Engineer: The target is the apoprotein of a copper-type dissimilatory nitrite reductase (NO-forming) from a Bacteroidota bacterium.

Target sequence: MKKPMMYALLLGGFIALQSCGGSTETKTEAPAATAVAKTETAPVQEEPFAAGKKIYMEKCIVCHQANGQGISGAFPSLAGSEFLLTNKVGAIAQTLNGAPGGSTIKGVKYSAPMPFQVDTKEDAVAVINFVLNSFGNKGGTVTLDDAKDIVINPRP

Starting minibinder: MRYPREELRRRAERIIERVARKGEFTPKAFINQFKNFGNYEDMLEHARILVEALRIKYGLTLEEEEILIDAAIDLWERLRQ

The two are predicted to dock like this:
């Protein structure tokens, strides 16, 4: 017997808006839901970070690879990346604005320029949250508020 | 070595399909790597580094590398509409 733990949410209007409410309903053992707070959509939202994963598969995977290890000499690893894990806001900014090549120096230039990959802070936060929690990383999450001061460069 | 544009695209497409399969990505993801540069020099530097890395990793020939670089240039030119 599932408890409809969300029926109390009252708000009929909330229910109507719920169809677009987008809240995260942690399921409690779901009560059959109630549709109400339904909102649980589909598979896309059953998997954590699904929006970011889609962006990764479309934009990042060729260079950083399916396993996040990059390609030695050309594209850095995202697995265990000190930059990613210690400068998450800088990582968001790089997905929005790109990065120059040759940034890592040990006497040799081996990093390709990274193009900008996404056009909105929402997408940048989504993909960075995916990589922070993929490839063996346990980097936590970032929010749009974390990105609030990033200036998106004009697009060419 | 330069091919007519249709032949270049066909040859590049076959190579891209093989590399995408080996790398567990899609051909579209490969094409996407060349879309968001503000100038030709950055795109070409990226293309050259990426294609060389893929050649070494997936065992392409130097001719196949040249084909992919030429195809990236062709794509860049087409995207400048």
């Amino acid at each position: 017997m599932k408890k409809p733990m969300m029926y109390a949410l009252l708000l009929g209007g909330f229910i109507a808006l719920q169809s677009c409410g987008g809240s995260t309903e942690t399921k409690t053992e779901a009560p059959a839901a109630t549709a109400v707070a339904k909102t649980e959509t589909a598979p896309v939202q059953e998997e954590p970070f699904a929006a970011g994963k889609k962006i990764y598969m479309e934009k990042c995977i060729v260079c950083h690879q399916a396993n996040g290890q990059g390609i030695s000499g050309a594209f850095p690893s995202l697995a265990g990346s000190e930059f990613l894990l210690t400068n998450k806001v800088g990582a968001i900014a790089q997905t929005l604005n790109g990065a120059p090549g040759g940034s890592t120096i040990k006497g040799v230039k081996y990093s390709a320029p990274m193009p900008f990959q996404v056009d909105t802070k929402e997408d940048a936060v989504a993909v960075i949250n995916f990589v922070l929690n993929s490839f063996g990383n346990k980097g936590g999450t970032v929010t749009l508020d974390d990105a609030k001061d990033i200036v998106i460069n004009p697009r060419p | 070595m330069r091919y007519p544009r249709e032949e270049l695209r066909r040859r590049a497409e076959r190579i891209i399909e093989r590399v995408a399969r080996k790398g567990e990505f899609t051909p579209k993801a490969f094409i996407n790597q060349f879309k968001n540069f503000g100038n030709y020099e950055d795109m070409l530097e990226h293309a050259r580094i990426l294609v060389e890395a893929l050649r070494i990793k997936y065992g392409l020939t130097l001719e196949e590398e040249e084909i992919l670089i030429d195809a990236a240039i062709d794509l860049w030119e087409r995207l400048r509409q």

Analyst: All structures and outcomes here are model predictions, so experiments might show something different.

Engineer: Would A29T+L50M+K57Y make the binder better?

Analyst: Probably not; it looks far worse in the predictions. Binder Tyr57 rests against target Ile71 but gives up lysine's hydrogen bond to target Gln65. Binder Thr29 bonds to the target's Glu58 backbone in place of binder Asn32, while Met50 keeps leucine's contacts. No single substitution can be blamed.

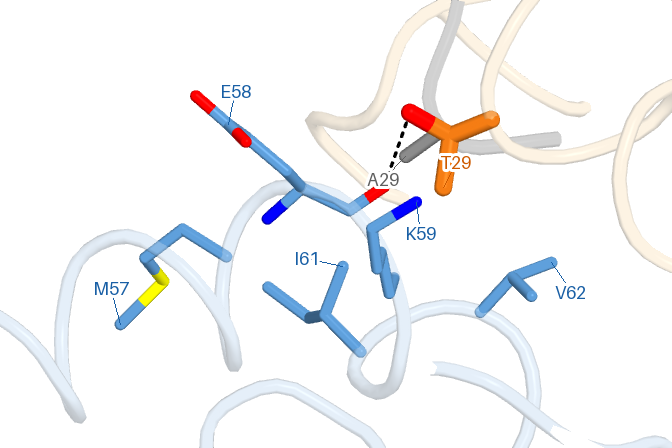
A29T, with the old side chain gray, the new one orange, and target residues including Glu58 and Val62 blue. Each close-up shows one of several predicted models, with close polar atoms joined by dashes; the text goes by what most predictions agree on, which may be fewer bonds.

Engineer: Is R14E predicted to make this a weaker binder?

Analyst: Not weaker, just about equivalent. Neither arginine nor glutamate makes lasting contact with the target from this spot in helix 1, which may explain why reversing the charge matters little. The starting design remains the baseline.

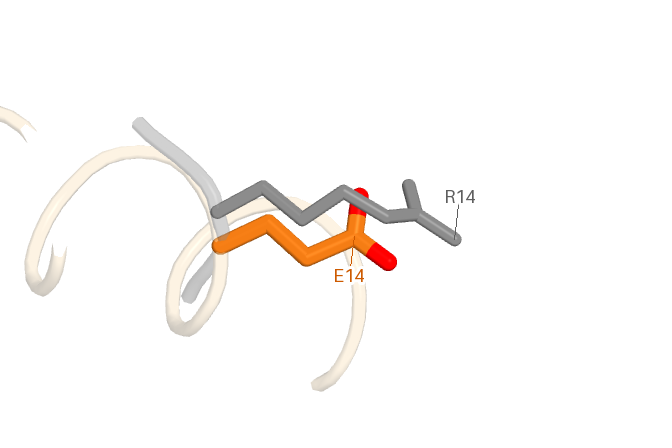
R14E, with no target residue near enough to draw.

Engineer: Will E45Y let the modelled binder engage the target more strongly?

Analyst: Yes, more strongly by prediction, and it becomes the baseline. Both side chains reach target Pro113 from helix 3, but an aromatic ring plausibly suits proline better than a charged glutamate does. Elsewhere, binder Leu54 gains target Val62, while binder Leu50 loses target Cys63 and binder Lys57 its hydrogen bond.

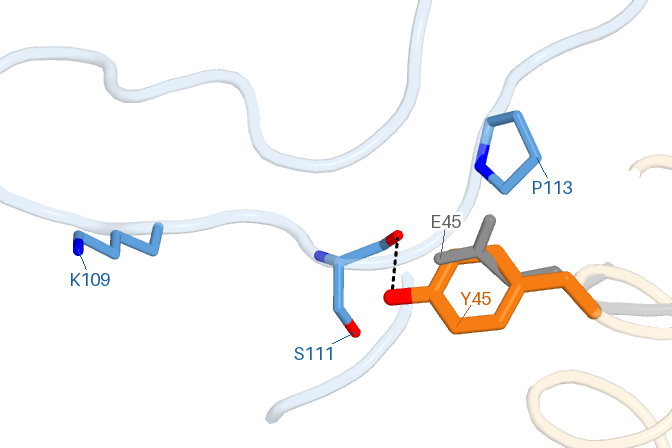
E45Y beside target Lys109, Ser111 and Pro113.

Engineer: Does G23I retain less predicted affinity than that baseline?

Analyst: Yes, far less. Binder Gly23, at the end of helix 1, only grazes target Ile61 and Ala66, and isoleucine finds no firm packing there either. Binder Leu54 and Lys57 lose contacts, and binder Lys35 nears the like-charged target Lys59, suggesting that the bulk shifts the fit.

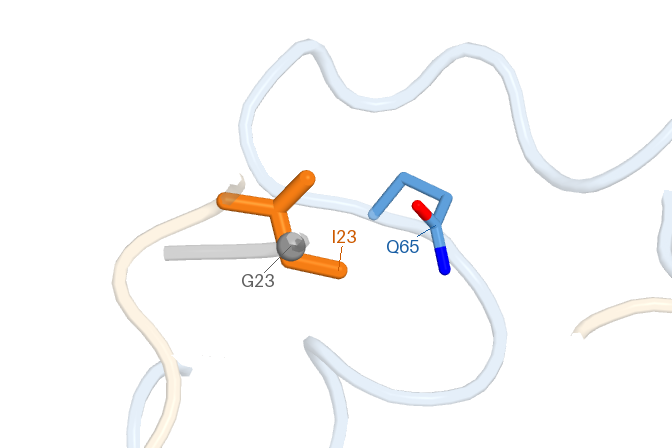
G23I beside target Gln65.

Engineer: Say whether Y45R+H46A+I49A raises predicted binding.

Analyst: It doesn't; it lowers it sharply. In helix 3, Arg45 still meets target Pro113, but Ala46 trades target Phe75 for Pro113, and Ala49 loses isoleucine's packing against target Ala74 and Ala112. The alanines may leave this nonpolar patch poorly covered, though their effects aren't separated from the arginine's.

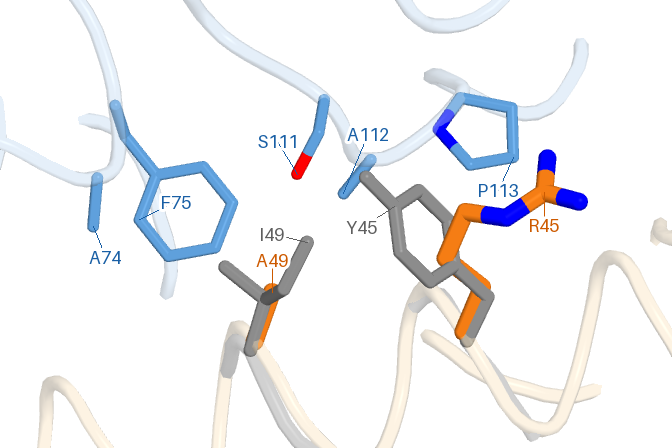
Y45R and I49A near target Ala74, Phe75, Ala112 and Pro113.

Engineer: Is F25L+A29L+F37A expected to outperform the baseline at binding?

Analyst: No, it underperforms badly, with no reliable placement on the target. In the baseline, binder Phe25 covers target Ile61 and Val62, binder Ala29 meets target Glu58, and binder Phe37 meets target Pro115. Removing two rings while enlarging the alanine could spoil that fit.

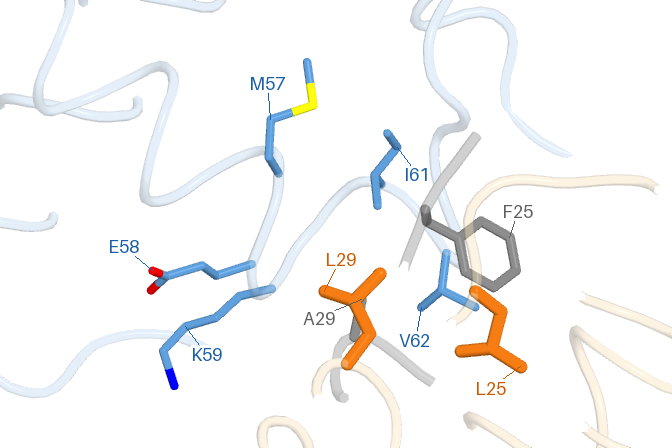
A29L and F25L near target Glu58, Ile61 and Val62.

Engineer: Would F30I+A53L+L54F improve the binder?

Analyst: Probably not; it is predicted to be much worse. Binder residue 30 still just brushes target Val62. The larger Leu53 and Phe54 keep their target partners, Ile71 and Val62, and Leu53 adds target Phe75. However, binder Lys57 and Tyr58 both lose target Gln65, so the added bulk may displace the end of helix 3.

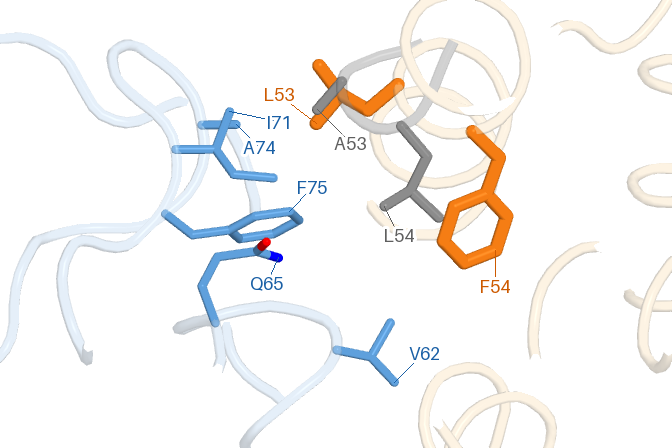
A53L and L54F near target Val62, Gln65, Ile71 and Phe75.

Engineer: Can you tell me if L54E weakens predicted binding?

Analyst: Yes, greatly. Binder Leu54 sits against target Val62, whereas glutamate only skims that residue and target Ile71. A carboxylate beside these nonpolar side chains probably loses contact with water without gaining a partner.

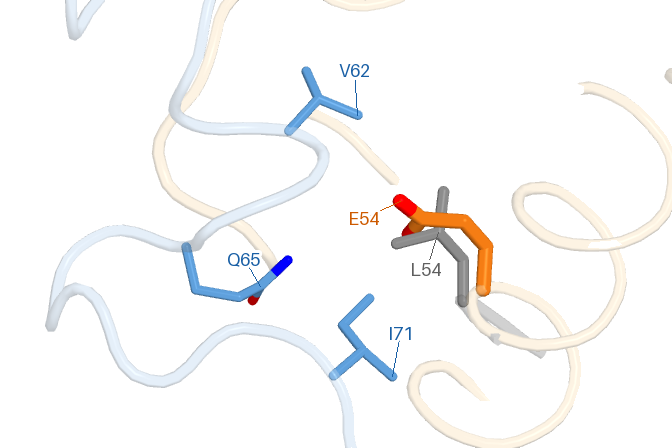
L54E near target Val62, Gln65 and Ile71.

Engineer: Will L54R let the binder engage more strongly in the model?

Analyst: No, far less strongly. Arginine replaces leucine's packing with a hydrogen bond to the target's Val62 backbone, while binder Ala29 and Asn32 lose target Glu58. With both charges faring poorly and phenylalanine in a losing combination, a medium-sized nonpolar side chain seems best suited here.

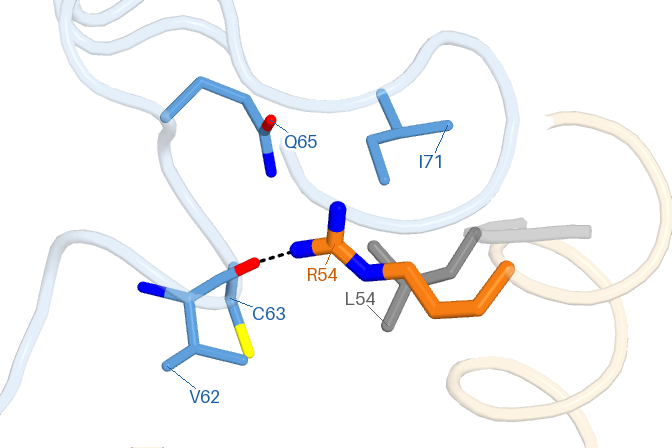
L54R near target Val62, Cys63, Gln65 and Ile71.

Engineer: Does N32G+Y45R+H46F retain less computed affinity than the baseline?

Analyst: No, about the same. Binder His46 lies against target Phe75, and phenylalanine extends that to target Cys63, Pro113 and Pro115. Binder Arg45 adds a hydrogen bond to the target's Ser111 backbone, while Gly32 forfeits asparagine's bond to target Glu58. Gains and losses may cancel, and the baseline stays.

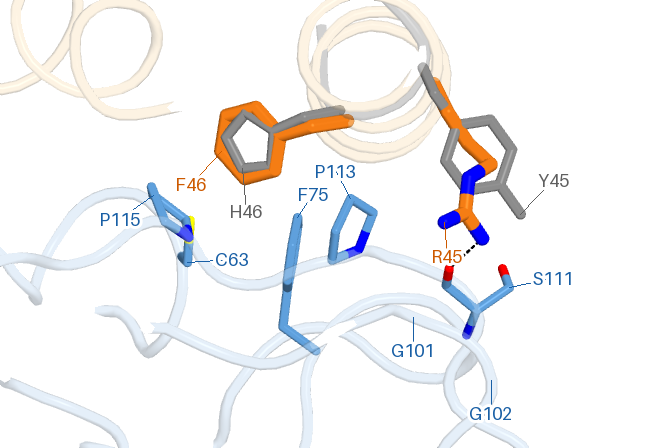
H46F and Y45R near target Cys63, Phe75, Ser111, Pro113 and Pro115.

Engineer: Say whether N36V+H46F+E77R raises predicted binding.

Analyst: It does, and all three substitutions join the baseline. Binder Phe46 keeps target Phe75 and adds Pro113 and Pro115. In the binder's loop, Val36 exchanges asparagine's hydrogen bond to the target's Phe116 backbone for added packing against Pro115. Binder residue 77, in helix 4, has no stable contact either way. Better nonpolar coverage of the prolines is a plausible cause, but no substitution is isolated.

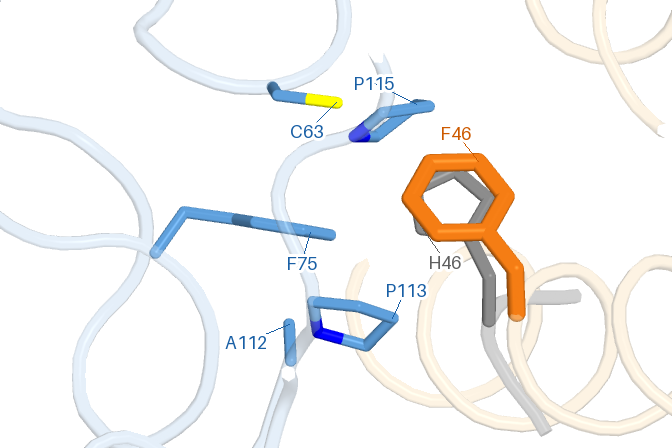
H46F near target Phe75, Pro113 and Pro115.

Engineer: Does F25L+F46Y+L50M outperform this baseline in modelled binding?

Analyst: No, it underperforms by a wide margin. Binder Tyr46 keeps both target prolines but loses target Phe75, perhaps because its hydroxyl suits the nonpolar site poorly. Binder Leu25 keeps phenylalanine's partners and Met50 adds target Cys63, though either could still fit less well.

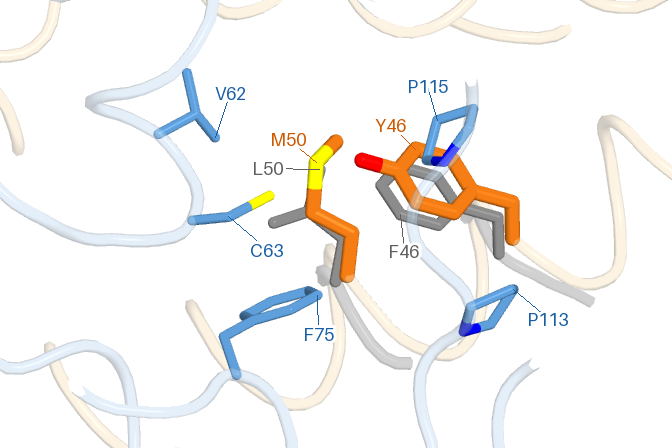
F46Y and L50M near target Val62, Cys63, Phe75, Pro113 and Pro115.

Engineer: Would F25M alone make the binder better?

Analyst: Probably not; the prediction is far worse. From its loop, binder Phe25 spans target Ile61 and Val62, but methionine reaches only Val62. A broad, rigid ring seems to cover this pair better than a flexible chain, consistent with both poor results involving F25L.

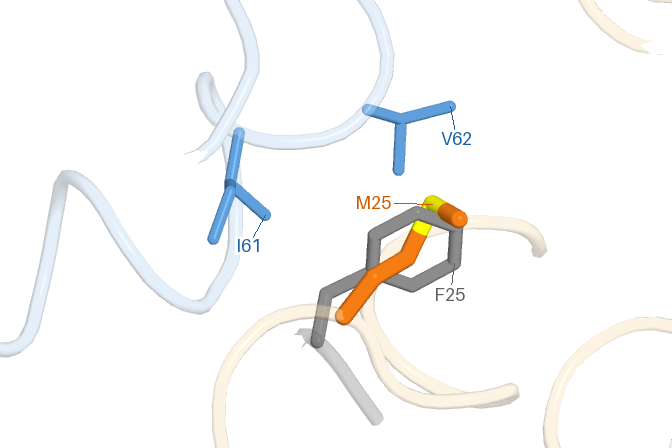
F25M beside target Ile61 and Val62.

Engineer: Is A29Q expected to make it a weaker binder?

Analyst: Yes, a weaker one. In helix 2, Ala29 tucks against target Glu58, whereas glutamine reaches target Met57 and bonds to its backbone. Binder Asn32 loses its hydrogen bond, Phe46 loses target Pro113, and Leu54 loses target Val62. The new bond apparently doesn't repay that disturbance.

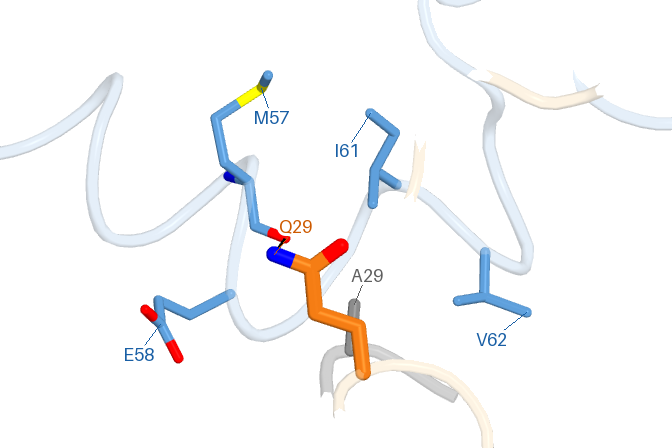
A29Q near target Met57 and Glu58.

Engineer: Will Q33I give stronger predicted engagement?

Analyst: No, much weaker, and the model finds no trustworthy bound arrangement. Binder Gln33, in helix 2, hydrogen-bonds to the target's Lys59 backbone while lying against Val62. Isoleucine's branched, nonpolar side chain cannot make that bond, which suggests the glutamine helps anchor the helix.

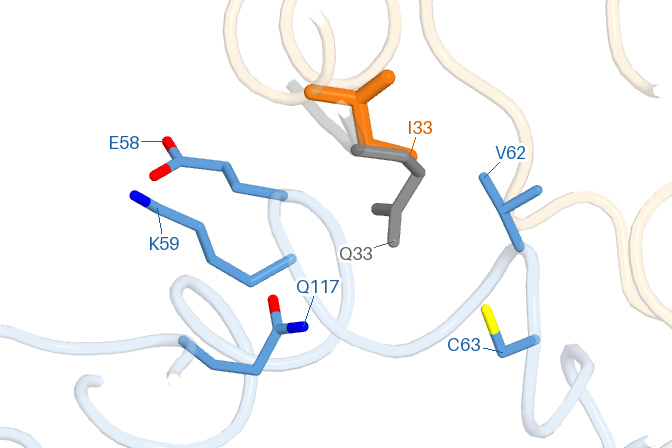
Q33I laid onto the earlier design's pose, near target Lys59, Val62 and Gln117.

Engineer: Does V36A retain less predicted affinity than the baseline?

Analyst: No, roughly the same. Alanine loses target Pro115 but keeps Phe116, and binder Ile49 picks up target Ser111. Valine's extra contact therefore seems dispensable, though Val36 stays in the baseline.

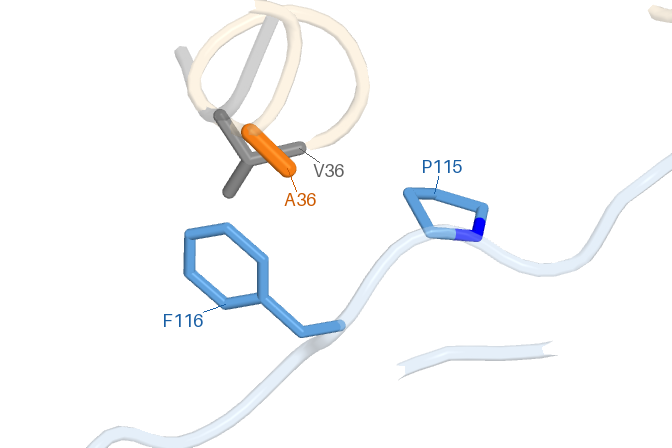
V36A beside target Pro115 and Phe116.

Engineer: Say whether G23M+F46W+R80H raises computed binding.

Analyst: It doesn't; it lowers it steeply. Binder Trp46 keeps phenylalanine's partners and adds target Cys63, Met23 makes only glancing contacts, and His80 loses a faint one with target Pro156. These contacts don't explain the drop, although G23I also points to trouble with replacing the glycine.

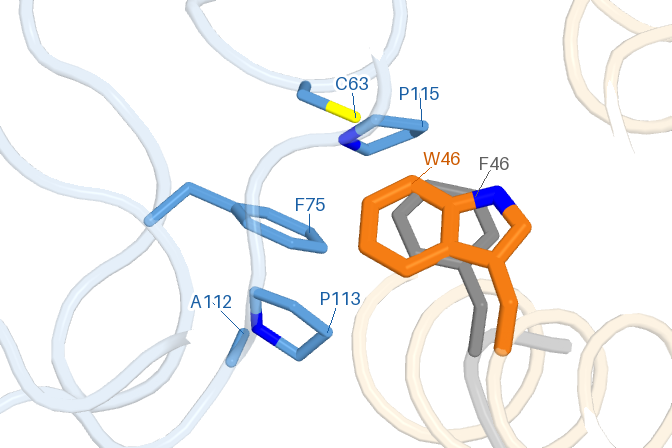
F46W near target Cys63, Phe75, Pro113 and Pro115.

Engineer: Is F30E+A53M+L54Q predicted to outperform the baseline?

Analyst: No, it falls far short and cannot be placed with confidence. In the baseline, binder Phe30 grazes target Val62, Leu54 rests on it, and binder Ala53 meets target Ile71. Polar groups around that valine, extra bulk at position 53 or a disturbed binder fold could each contribute.

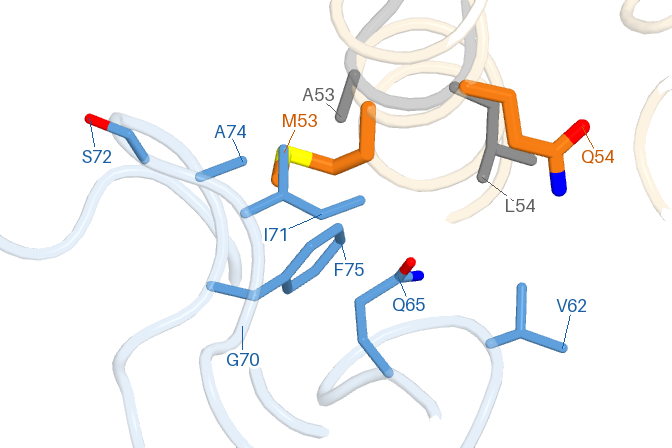
A53M and L54Q laid onto the earlier design's pose, near target Val62, Gln65 and Ile71.

Engineer: Would E24Q+F46L+Y58R make the binder better?

Analyst: Probably not; it looks far worse, with no dependable predicted complex. Binder Glu24 is only marginally in contact, but the other substitutions remove the ring against target Phe75 and the prolines, and the tyrosine that bonds to target Gln65. Their shares of the loss are unknown.

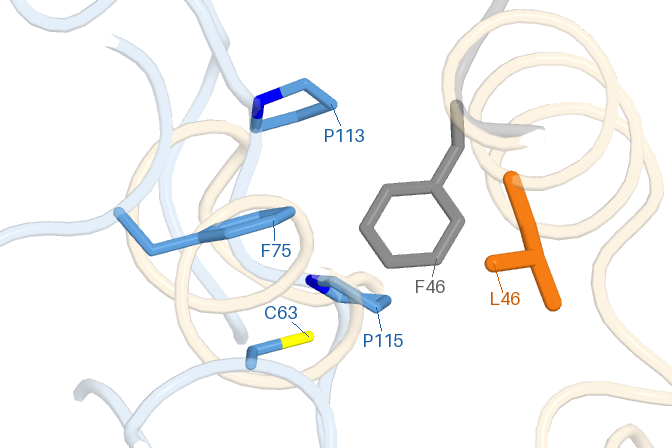
F46L laid onto the earlier design's pose, near target Phe75, Pro113 and Pro115.

Engineer: Which design is best overall?

Analyst: The one carrying N36V+E45Y+H46F+E77R, which is predicted to be far better than the start and has a confidently modelled interface: MRYPREELRRRAERIIERVARKGEFTPKAFINQFKVFGNYEDMLYFARILVEALRIKYGLTLEEEEILIDAAIDLWRRLRQ

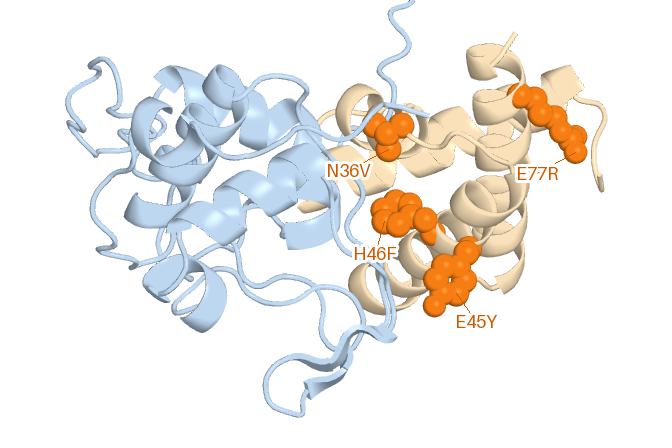
The final complex, with the target pale blue, the binder pale orange and the changed side chains as orange spheres.

Engineer: What does this target want from a binder?

Analyst: The predictions favor close nonpolar coverage of two neighboring patches. Target Phe75, Pro113 and Pro115 suit aromatic rings, supplied by binder Phe37, Tyr45 and Phe46, with Ile49 alongside. Target Ile61, Val62 and Ile71 suit the binder's Phe25, leucines at 50 and 54, and a small Ala53. Around these, the favored design keeps hydrogen bonds from binder Gln33 and Asn32 to the target backbone, and from binder Tyr58 to target Gln65.

Single substitutions give the clearest support for binder Gly23, Phe25, Ala29, Gln33, Tyr45 and Leu54, while position 14 accepts either charge and 36 takes valine or alanine. The predictions argue against bulk at 23 or 29, charge at 54, and losing the ring at 25 or the amide at 33. They also disfavor every combination tried that replaces binder Phe46.